Antibody edits against a DUF2642 domain-containing protein from Turicibacter

The binder, an antibody Fv, covers a short helix, the loop after it and the neighbouring strands of a DUF2642 domain-containing protein from Turicibacter. This surface mixes hydrophobic side chains with exposed backbone and scattered charges. All structures and binding effects described here come from computation, and none has been measured.

Target sequence: MTSLGEVQLEGYYDLFVYETLFSVIGATLKIQMSTGSIEGKLIGAKPDHVILESNGNTFFIRIKEIVWIMPVK

Starting antibody: VH: QVQLVQSGAEVKETGESLNISCKVSGNSFNRYYVSWVRQMPGNGLEWMGRISLLFSVINYRPSFQGHVTISADKSTSTAYLQWRSLKASDTAMYYCARDGFILSPGGYLLETIDIWGQGTMVTVSS VL: EIVMTQSPLTLPVTPGAPASISCRSSQSLVNFDGSSLLDWYLQKPGQSPQLLIYLASTRASGVPDRFSGSGSGTDFTLKISRVEAEDVGVYYCMQTRDGYDFGQGTRLEIK

This is the structural model for those sequences.
Amino acid sequence: MTSLGEVQLEGYYDLFVYETLFSVIGATLKIQMSTGSIEGKLIGAKPDHVILESNGNTFFIRIKEIVWIMPVK
Amino acid sequence: QVQLVQSGAEVKETGESLNISCKVSGNSFNRYYVSWVRQMPGNGLEWMGRISLLFSVINYRPSFQGHVTISADKSTSTAYLQWRSLKASDTAMYYCARDGFILSPGGYLLETIDIWGQGTMVTVSS
Amino acid sequence: EIVMTQSPLTLPVTPGAPASISCRSSQSLVNFDGSSLLDWYLQKPGQSPQLLIYLASTRASGVPDRFSGSGSGTDFTLKISRVEAEDVGVYYCMQTRDGYDFGQGTRLEIK
């Protein structure tokens, strides 16, 4: 029975991504997912997802679906 | 314990350049913004802008963009506020401050200004 | 830019009496999760500002419980249940929804 340990380890690495977001709350980001990208203002974060505001819409983006994040102006 | 220590008071003349500093100690420099706030004599507080030290993301209040330059040196944990050409109206107390993070009731990471430097008085005579 | 309006601008208070300071924003400060993005600061004479209240009603670490914040949306209040001499200074509200904008300040004085 090792599936619980694997889940905890994966979530542990996502905490490092979450901690990095502390430095860019309120900034405009480009976020890449496997199926495309979105640009918006980082208006909130939890360990498992971020909240992005883009063109008047609010997006809940799971951190595990993120390939990379690029702060823009 | 996090501290922001600013450079000393400055007495300058109109047209001179100036660089004032804010050294952050006691915490990871890369986990927050450093903001600059102006307080003109006898007046209230005015946010000028901020810099994220990890990514060098800079946000200016529009009225200050082009007038001042905000920068940082990550290796020394120091933020800077710079003028190319001072005006008499730049006479003010300048604070640096940490934009820290807080948790909302829903558990979301949000931002606020939580720790302030001691201030740098800048006097510009014509 | 969000205009923050405080009242009164000067507040003389008898020691031990309650005090109340109002702050109004030109736009709603309600966040996506229902919280209000409004902070309160105190600048004591000759000192740097210090955070008192964040998210409209949460006291910062080390702030006495005689300070309380309330309100949501566009209308906010800071209350001091029993004013002490050390509470003298200028109180500022600040919105955190879109950049930062301070109110003009409320000077609290002991009379």
């Amino acid at each position: 029975m090792t599936s619980l340990g694997e889940v905890q380890l994966e979530g542990y690495y996502d905490l490092f991504v979450y901690e990095t977001l502390f430095s860019v709350i309120g900034a405009t980001l480009k976020i890449q997912m496997s199926t495309g990208s979105i640009e918006g203002k980082l208006i909130g974060a939890k360990p498992d997802h971020v909240i992005l505001e883009s063109n008047g819409n609010t997006f809940f983006i799971r951190i595990k679906e993120i390939v990379w994040i690029m702060p823009v102006k | 314990q996090v501290q922001l220590v600013q450079s000393g008071a400055e007495v300058k003349e109109t047209g001179e350049s100036l660089n004032i500093s804010c050294k952050v100690s006691g915490n990871s420099f890369n986990r927050y913004y450093v903001s600059w706030v102006r307080q003109m004599p006898g007046n209230g507080l005015e946010w000028m802008g901020r810099i994220s030290l990890l990514f060098s993301v800079i946000n200016y209040r529009p009225s200050f963009q082009g007038h001042v330059t905000i920068s940082a040196d990550k290796s020394t944990s120091t933020a800077y506020l710079q003028w190319r050409s001072l005006k008499a109206s730049d006479t003010a107390m300048y604070y640096c401050a940490r934009d820290g993070f807080i948790l909302s009731p829903g558990g979301y990471l949000l931002e606020t200004i939580d720790i302030w430097g001691q201030g740098t008085m800048v006097t510009v005579s014509s | 830019e969000i205009v923050m309006t405080q009242s009164p601008l000067t507040l003389p208070v008898t020691p031990g009496a309650p005090a109340s300071i109002s702050c109004r924003s030109s736009q709603s400060l309600v966040n996506f999760d229902g919280s209000s993005l409004l902070d309160w600061y105190l600048q004591k004479p000759g000192q740097s500002p210090q955070l008192l209240i964040y998210l409209a009603s949460t006291r910062a670490s080390g702030v006495p419980d005689r300070f309380s914040g309330s309100g949501s949306g566009t209308d906010f209040t800071l209350k001091i249940s029993r004013v002490e001499a050390e509470d003298v200074g200028v109180y500022y509200c600040m919105q955190t929804r879109d950049g930062y904008d301070f109110g003009q300040g409320t000077r609290l004085e002991i009379k």

Antibody residues are marked HC (heavy chain) or LC (light chain) and numbered sequentially along each chain. Unmarked residues belong to the target.

At the start, CDR-H1 and CDR-H2 cover the helix around Ser23 and Val24, CDR-H3 reaches from Phe22 across to Ala45 and His49, and the light chain lies by Lys41 and Ile43. Each mutant is compared with the parent sequence, meaning the best design so far.

What does HC Y33W + G106S, in CDR-H1 and CDR-H3, do to the starting design?

Result: a predicted gain, and the mutant becomes the parent sequence. Like the tyrosine, HC Trp33 packs against Ser23 and Val24 and hydrogen bonds to the Ile25 backbone, but its larger ring also reaches Ala27. HC Ser106 keeps the glycine's backbone hydrogen bond to Lys46. The wider aromatic surface is a plausible cause, though neither edit is tested alone.

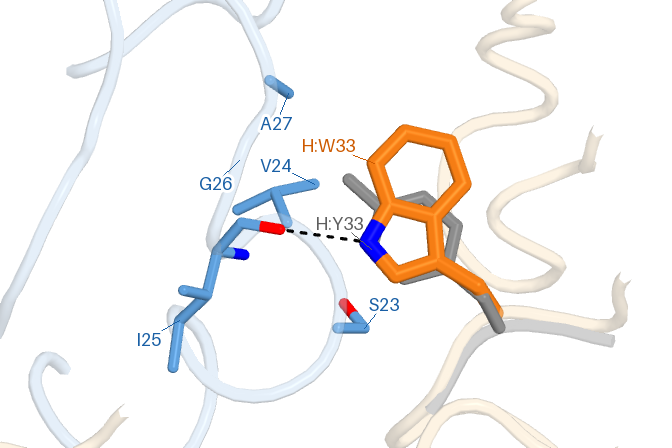
HC Y33W beside target residues Ser23 to Ala27, with the old side chain gray, the new one orange and the target's residues blue. The close-ups each come from a single predicted structure, whose polar contacts are dashed; the text counts only contacts that most of the models share.

How does the parent sequence respond to HC F55W + LC N31D?

Result: the predicted effect is strongly negative, and both edits are dropped. No reliable bound structure emerges. In the parent sequence, HC Phe55 of CDR-H2 rests on Thr20, Val24 and Pro71, while LC Asn31 of CDR-L1 only grazes Ile43. Tryptophan may be too large for the first site, or a charge unwelcome beside the second.

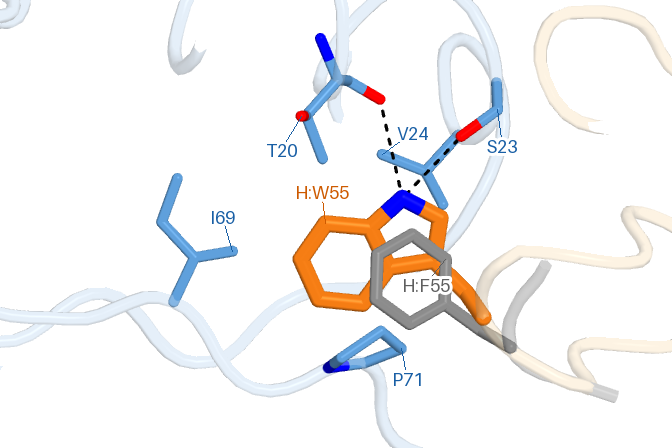
HC F55W with target residues Thr20, Ser23, Val24, Ile69 and Pro71.

What follows from LC N31A + D98T, in CDR-L1 and CDR-L3?

Result: predicted binding is essentially unchanged, so the parent sequence stays. LC Ala31 gives up the faint contact with Ile43, and neutral LC Thr98 cannot form the aspartate's salt bridge with Lys41. That bridge appears dispensable, although a new hydrogen bond from HC Arg50 to the Gly26 backbone may compensate.

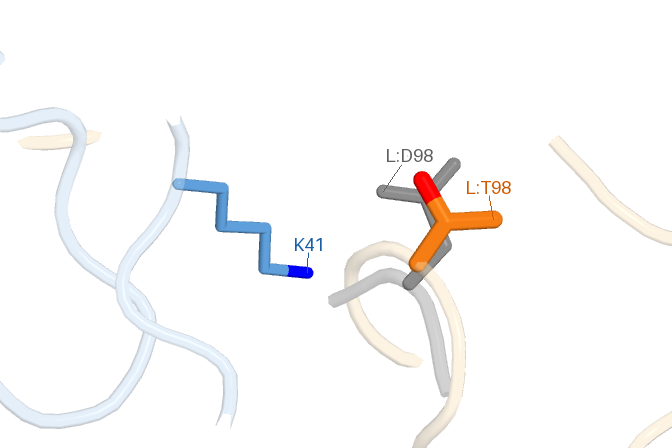
LC D98T with target residue Lys41.

What happens when HC Y108F removes a hydroxyl from CDR-H3?

Result: a large predicted loss, and the edit is discarded. HC Tyr108 lies against Gly44, Ala45, Lys46, His49 and Ile51 and hydrogen bonds to His49. The mutant cannot be placed on the target with confidence. Since only the hydroxyl differs, its hydrogen bond probably helps to seat the ring.

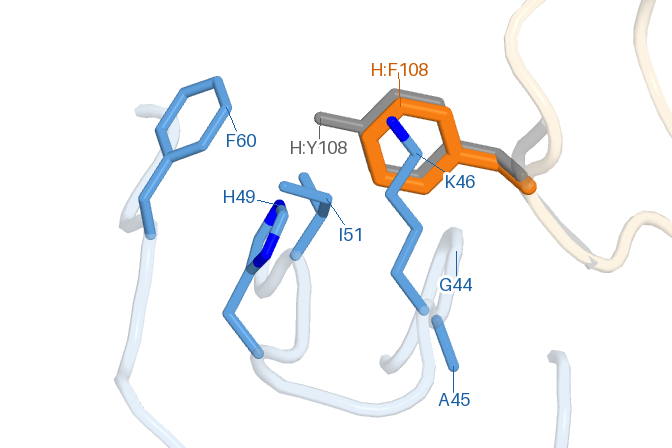
HC Y108F among target residues Gly44, Ala45, Lys46, His49, Ile51 and Phe60.

How does HC L54N + N59A, both in CDR-H2, compare?

Result: the predicted effect is neutral, and neither edit is kept. HC Leu54 only brushes Thr20 and Ser23, and asparagine there still brushes Ser23. HC Ala59 loses the asparagine's marginal contacts with Gly26 and Lys73. Both positions seem too peripheral for these changes in polarity to matter much.

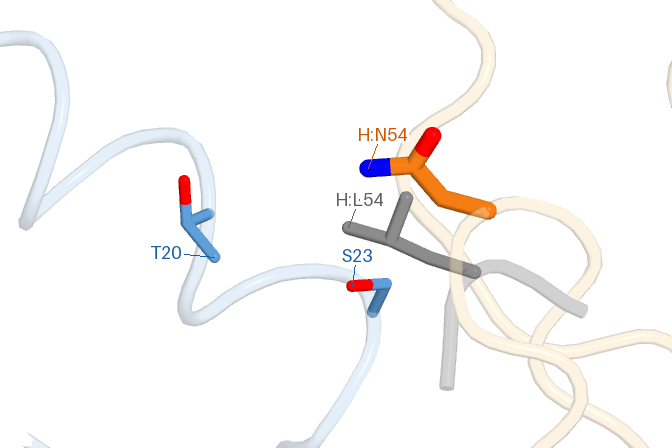
HC L54N with target residues Thr20 and Ser23.

What does HC Y32E + S52F + Y108Q, an edit in each heavy-chain CDR, do?

Result: predicted binding suffers a large loss, leaving the parent sequence in place. The mutant has no dependable bound arrangement. HC Tyr32 is only lightly in touch with Ser23, but the other edits remove the side chain of HC Ser52, which hydrogen bonds to the Ser23 backbone, and the ring of HC Tyr108. Losing that tyrosine could be enough, given HC Y108F, but the blame cannot be divided.

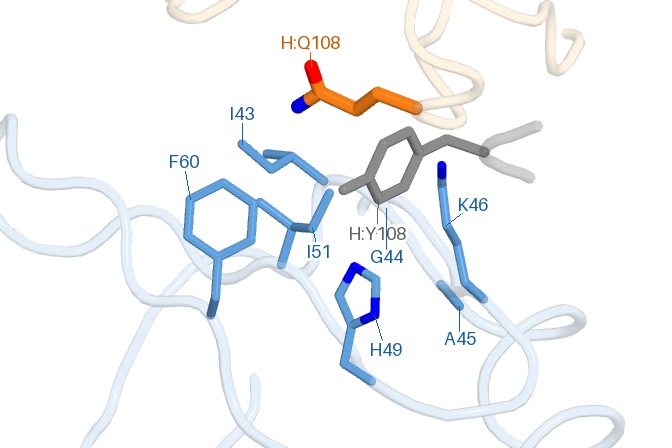
HC Y108Q with target residues Ile43 to Lys46, His49, Ile51 and Phe60.

What is the effect of HC F101H in CDR-H3?

Result: the predicted effect is positive, and this mutant is the new parent sequence. HC Phe101 packs against Phe22, whereas the smaller, more polar histidine hardly reaches it. Elsewhere, HC Leu54 settles on Thr20, and HC Glu111 meets Gly26 and forms a salt bridge with Lys41 as LC Asp98 loses its own. The local contact does not explain the gain; perhaps the smaller ring lets neighbouring loops fit better.

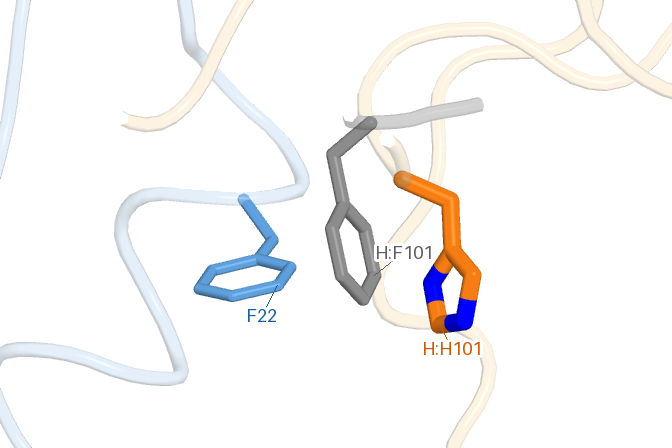
HC F101H with target residue Phe22.

How does HC L103K + L110Y, also in CDR-H3, fare?

Result: a predicted loss, so both leucines remain. HC Leu103 skims Tyr18 and Phe22, and the lysine skims only Tyr18. At HC position 110, a faint contact with Ile25 gives way to faint ones with Ile43 and Gly44. HC Glu111 also loses its bridge to Lys41. A charge may sit poorly near aromatic rings, or the tyrosine may displace the loop.

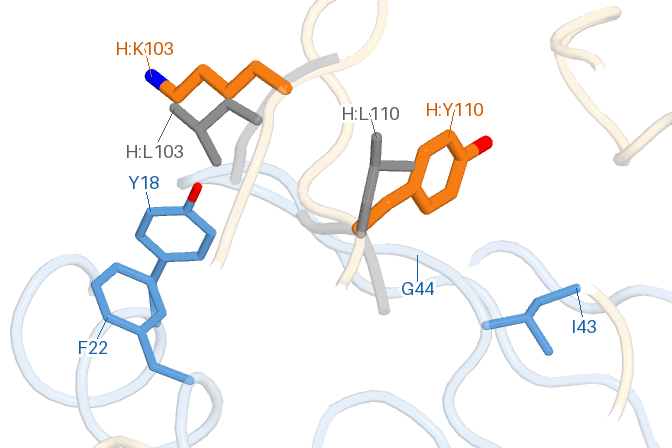
HC L103K + L110Y with target residues Tyr18, Phe22, Ile43 and Gly44.

What comes of HC R31S + HC W33Y + LC R97Y?

Result: the predicted effect is strongly negative, and the mutant is set aside. HC Ser31 lacks the arginine's salt bridge with Glu19. LC Tyr97, in CDR-L3, loses both the bridge with Glu53 and the backbone hydrogen bond to Lys41. The antibody shifts on the target: HC Tyr33 hydrogen bonds along the backbone from Phe22 to Ile25, but CDR-H2 leaves Pro71. The new hydrogen bonds apparently cannot make up for the lost charge pairs and packing.

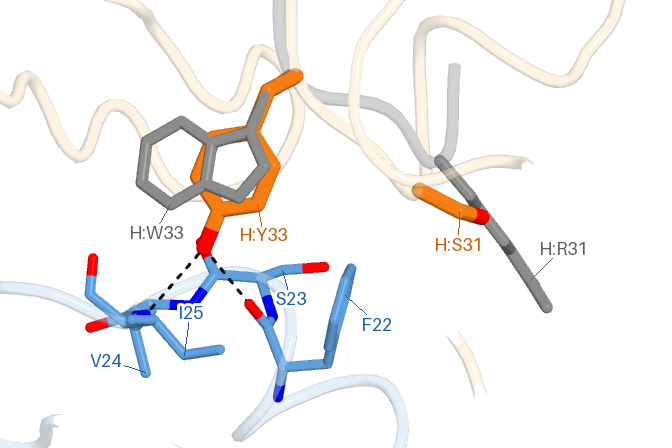
HC W33Y + R31S with target residues Phe22 to Ile25, the old binder laid onto the new pose.

What does HC V57L + L109Y + E111I, in CDR-H2 and CDR-H3, bring?

Result: a predicted gain, and all three edits pass into the parent sequence. HC Leu57 keeps the valine's contact with Pro71 but not Lys73. HC Tyr109 retains the leucine's packing on Phe22 and its backbone-to-backbone hydrogen bond with Ala45, while giving up packing on Ile25 and Ala45. HC Ile111 stays on Ile25, without the glutamate's bridge to Lys41.

Nearby, HC His101 now packs on Phe22 and hydrogen bonds to its backbone, and HC Arg50 bonds to the Gly26 backbone, though HC Ser52 loses its bond to Ser23. An aromatic ring beside Phe22 and a nonpolar partner for Ile25 both make chemical sense, but no single edit can be credited.

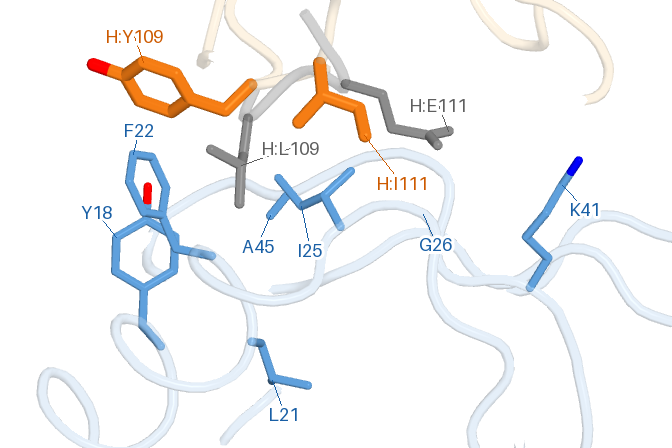
HC L109Y + E111I with target residues Tyr18, Leu21, Phe22, Ile25, Gly26, Lys41 and Ala45.

How does the parent sequence take HC R31H + L110F?

Result: there is no clear predicted change, and the edits are not adopted. HC Arg31 by now packs on Phe22 instead of pairing with Glu19, and the histidine rests on Ser23. HC Phe110 turns the leucine's glancing contacts into packing on Gly44, while LC Arg97 and LC Asp98 lose their bonds to Lys41. These changes may cancel, or each may count for little.

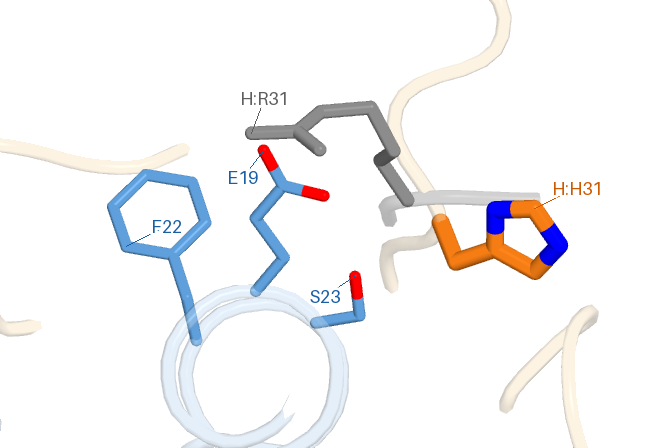
HC R31H with target residues Glu19, Phe22 and Ser23.

What is the outcome of HC W33Y + S52F + Y109I?

Result: a large predicted loss, with nothing carried forward. HC Tyr33 hydrogen bonds to the backbone of Val24 and Ile25 but lacks the tryptophan's packing on Ala27. HC Phe52 presses on Ser23 and Val24, where the serine is scarcely in contact. HC Ile109 keeps the Phe22 and Ala45 interactions and adds Ile25. The contacts look reasonable and do not explain the loss, though a bulky ring at HC position 52 might crowd the helix.

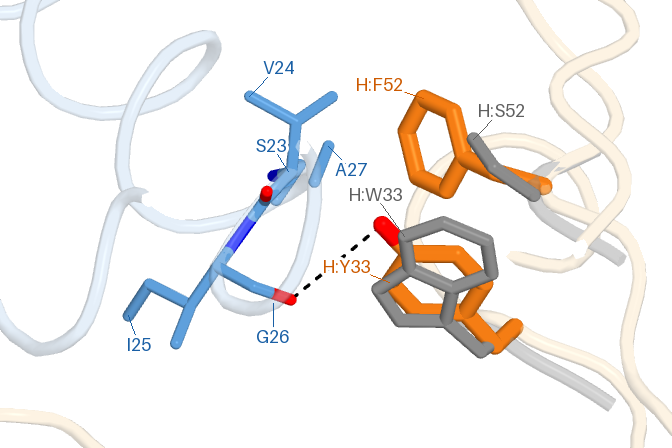
HC W33Y + S52F with target residues Ser23 to Ala27.

What happens with HC L54Y + L57Y + Y109G?

Result: the predicted effect is negative, and the parent sequence stands. Both new rings extend the leucines' reach: HC Tyr54 packs on Thr20, and HC Tyr57 covers Ala27, Pro71 and Val72 and hydrogen bonds to the Val72 backbone. HC Gly109 keeps the backbone bond with Ala45 but has no side chain for Phe22. HC His101 and HC Arg50 also lose their hydrogen bonds. Uncovering Phe22 and loosening CDR-H3 may outweigh the added CDR-H2 contacts.

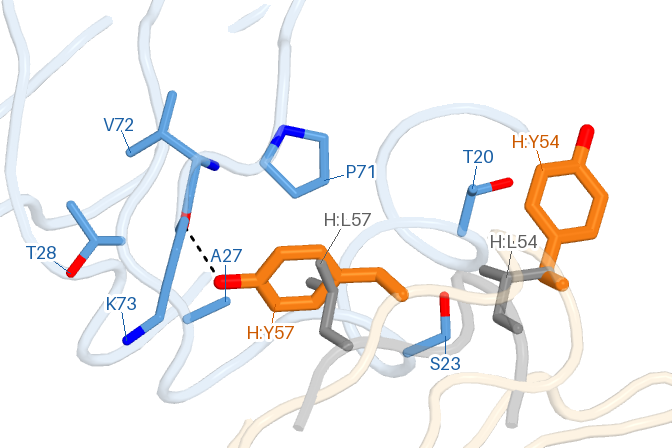
HC L57Y + L54Y with target residues Thr20, Ser23, Ala27, Pro71 and Val72.

What does HC I111M do in CDR-H3?

Result: this edit alone brings a large predicted loss and is discarded. HC Ile111 packs against Ile25, but with methionine no trustworthy complex is obtained. The compact, branched isoleucine may fit better. Yet flexible glutamate also packs here in earlier designs, so the size of the loss is unexplained.

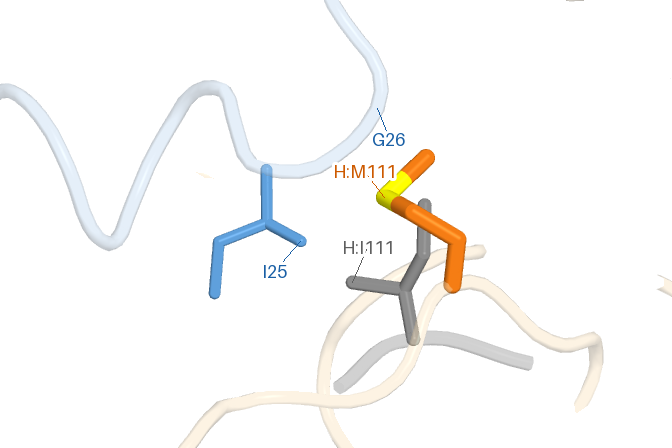
HC I111M with target residues Ile25 and Gly26, the mutant laid onto the earlier design's pose.

How does HC Y108F behave in the present parent sequence?

Result: a predicted loss, so the tyrosine stays. This time the complex holds together. HC Phe108 keeps the packing on Ala45, Lys46, His49 and Ile51 and adds Phe60, but cannot hydrogen bond to His49. Losses in both backgrounds suggest that the hydroxyl contributes something extra packing does not replace.

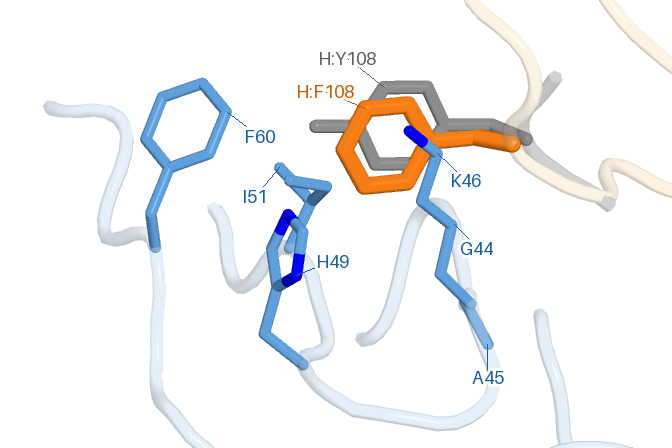
HC Y108F among target residues Gly44, Ala45, Lys46, His49, Ile51 and Phe60.

The best design overall carries HC Y33W + V57L + F101H + G106S + L109Y + E111I, with the light chain unchanged. It shows a large predicted gain over the start, and its modelled interface is moderately confident.

Final antibody: VH: QVQLVQSGAEVKETGESLNISCKVSGNSFNRYWVSWVRQMPGNGLEWMGRISLLFSLINYRPSFQGHVTISADKSTSTAYLQWRSLKASDTAMYYCARDGHILSPSGYYLITIDIWGQGTMVTVSS VL: EIVMTQSPLTLPVTPGAPASISCRSSQSLVNFDGSSLLDWYLQKPGQSPQLLIYLASTRASGVPDRFSGSGSGTDFTLKISRVEAEDVGVYYCMQTRDGYDFGQGTRLEIK

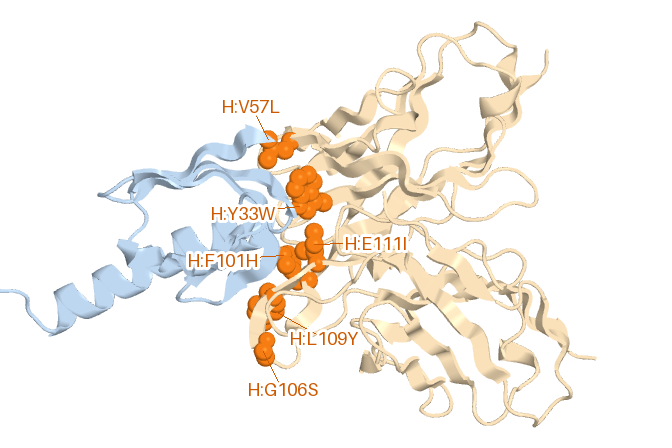
The whole final complex, with the target pale blue, the binder pale orange and the side chains that differ from the start as orange spheres.

For this target, the predictions favor a hydrophobic fit supported by hydrogen bonds, many of them to backbone. Single edits give the clearest evidence: tyrosine at HC 108 to pack on the strands and bond to His49, histidine over phenylalanine at HC 101 beside Phe22, and isoleucine over methionine at HC 111 against Ile25.

Combined edits point less firmly to tryptophan at HC 33 by Ile25 and Ala27, and to a substantial side chain such as tyrosine at HC 109 to cover Phe22. The best design also keeps HC Phe55 on Thr20 and Val24, HC Leu57 on Pro71, a small residue at HC 52, and LC Arg97 paired with Glu53. Salt bridges to Lys41 appear optional.

The predictions argue against removing the HC Tyr108 hydroxyl or placing methionine at HC 111. More tentatively, they disfavor bulkier residues at HC 52 and 55, lysine at HC 103, and trading the cover on Phe22 for extra contacts at the edge of the site.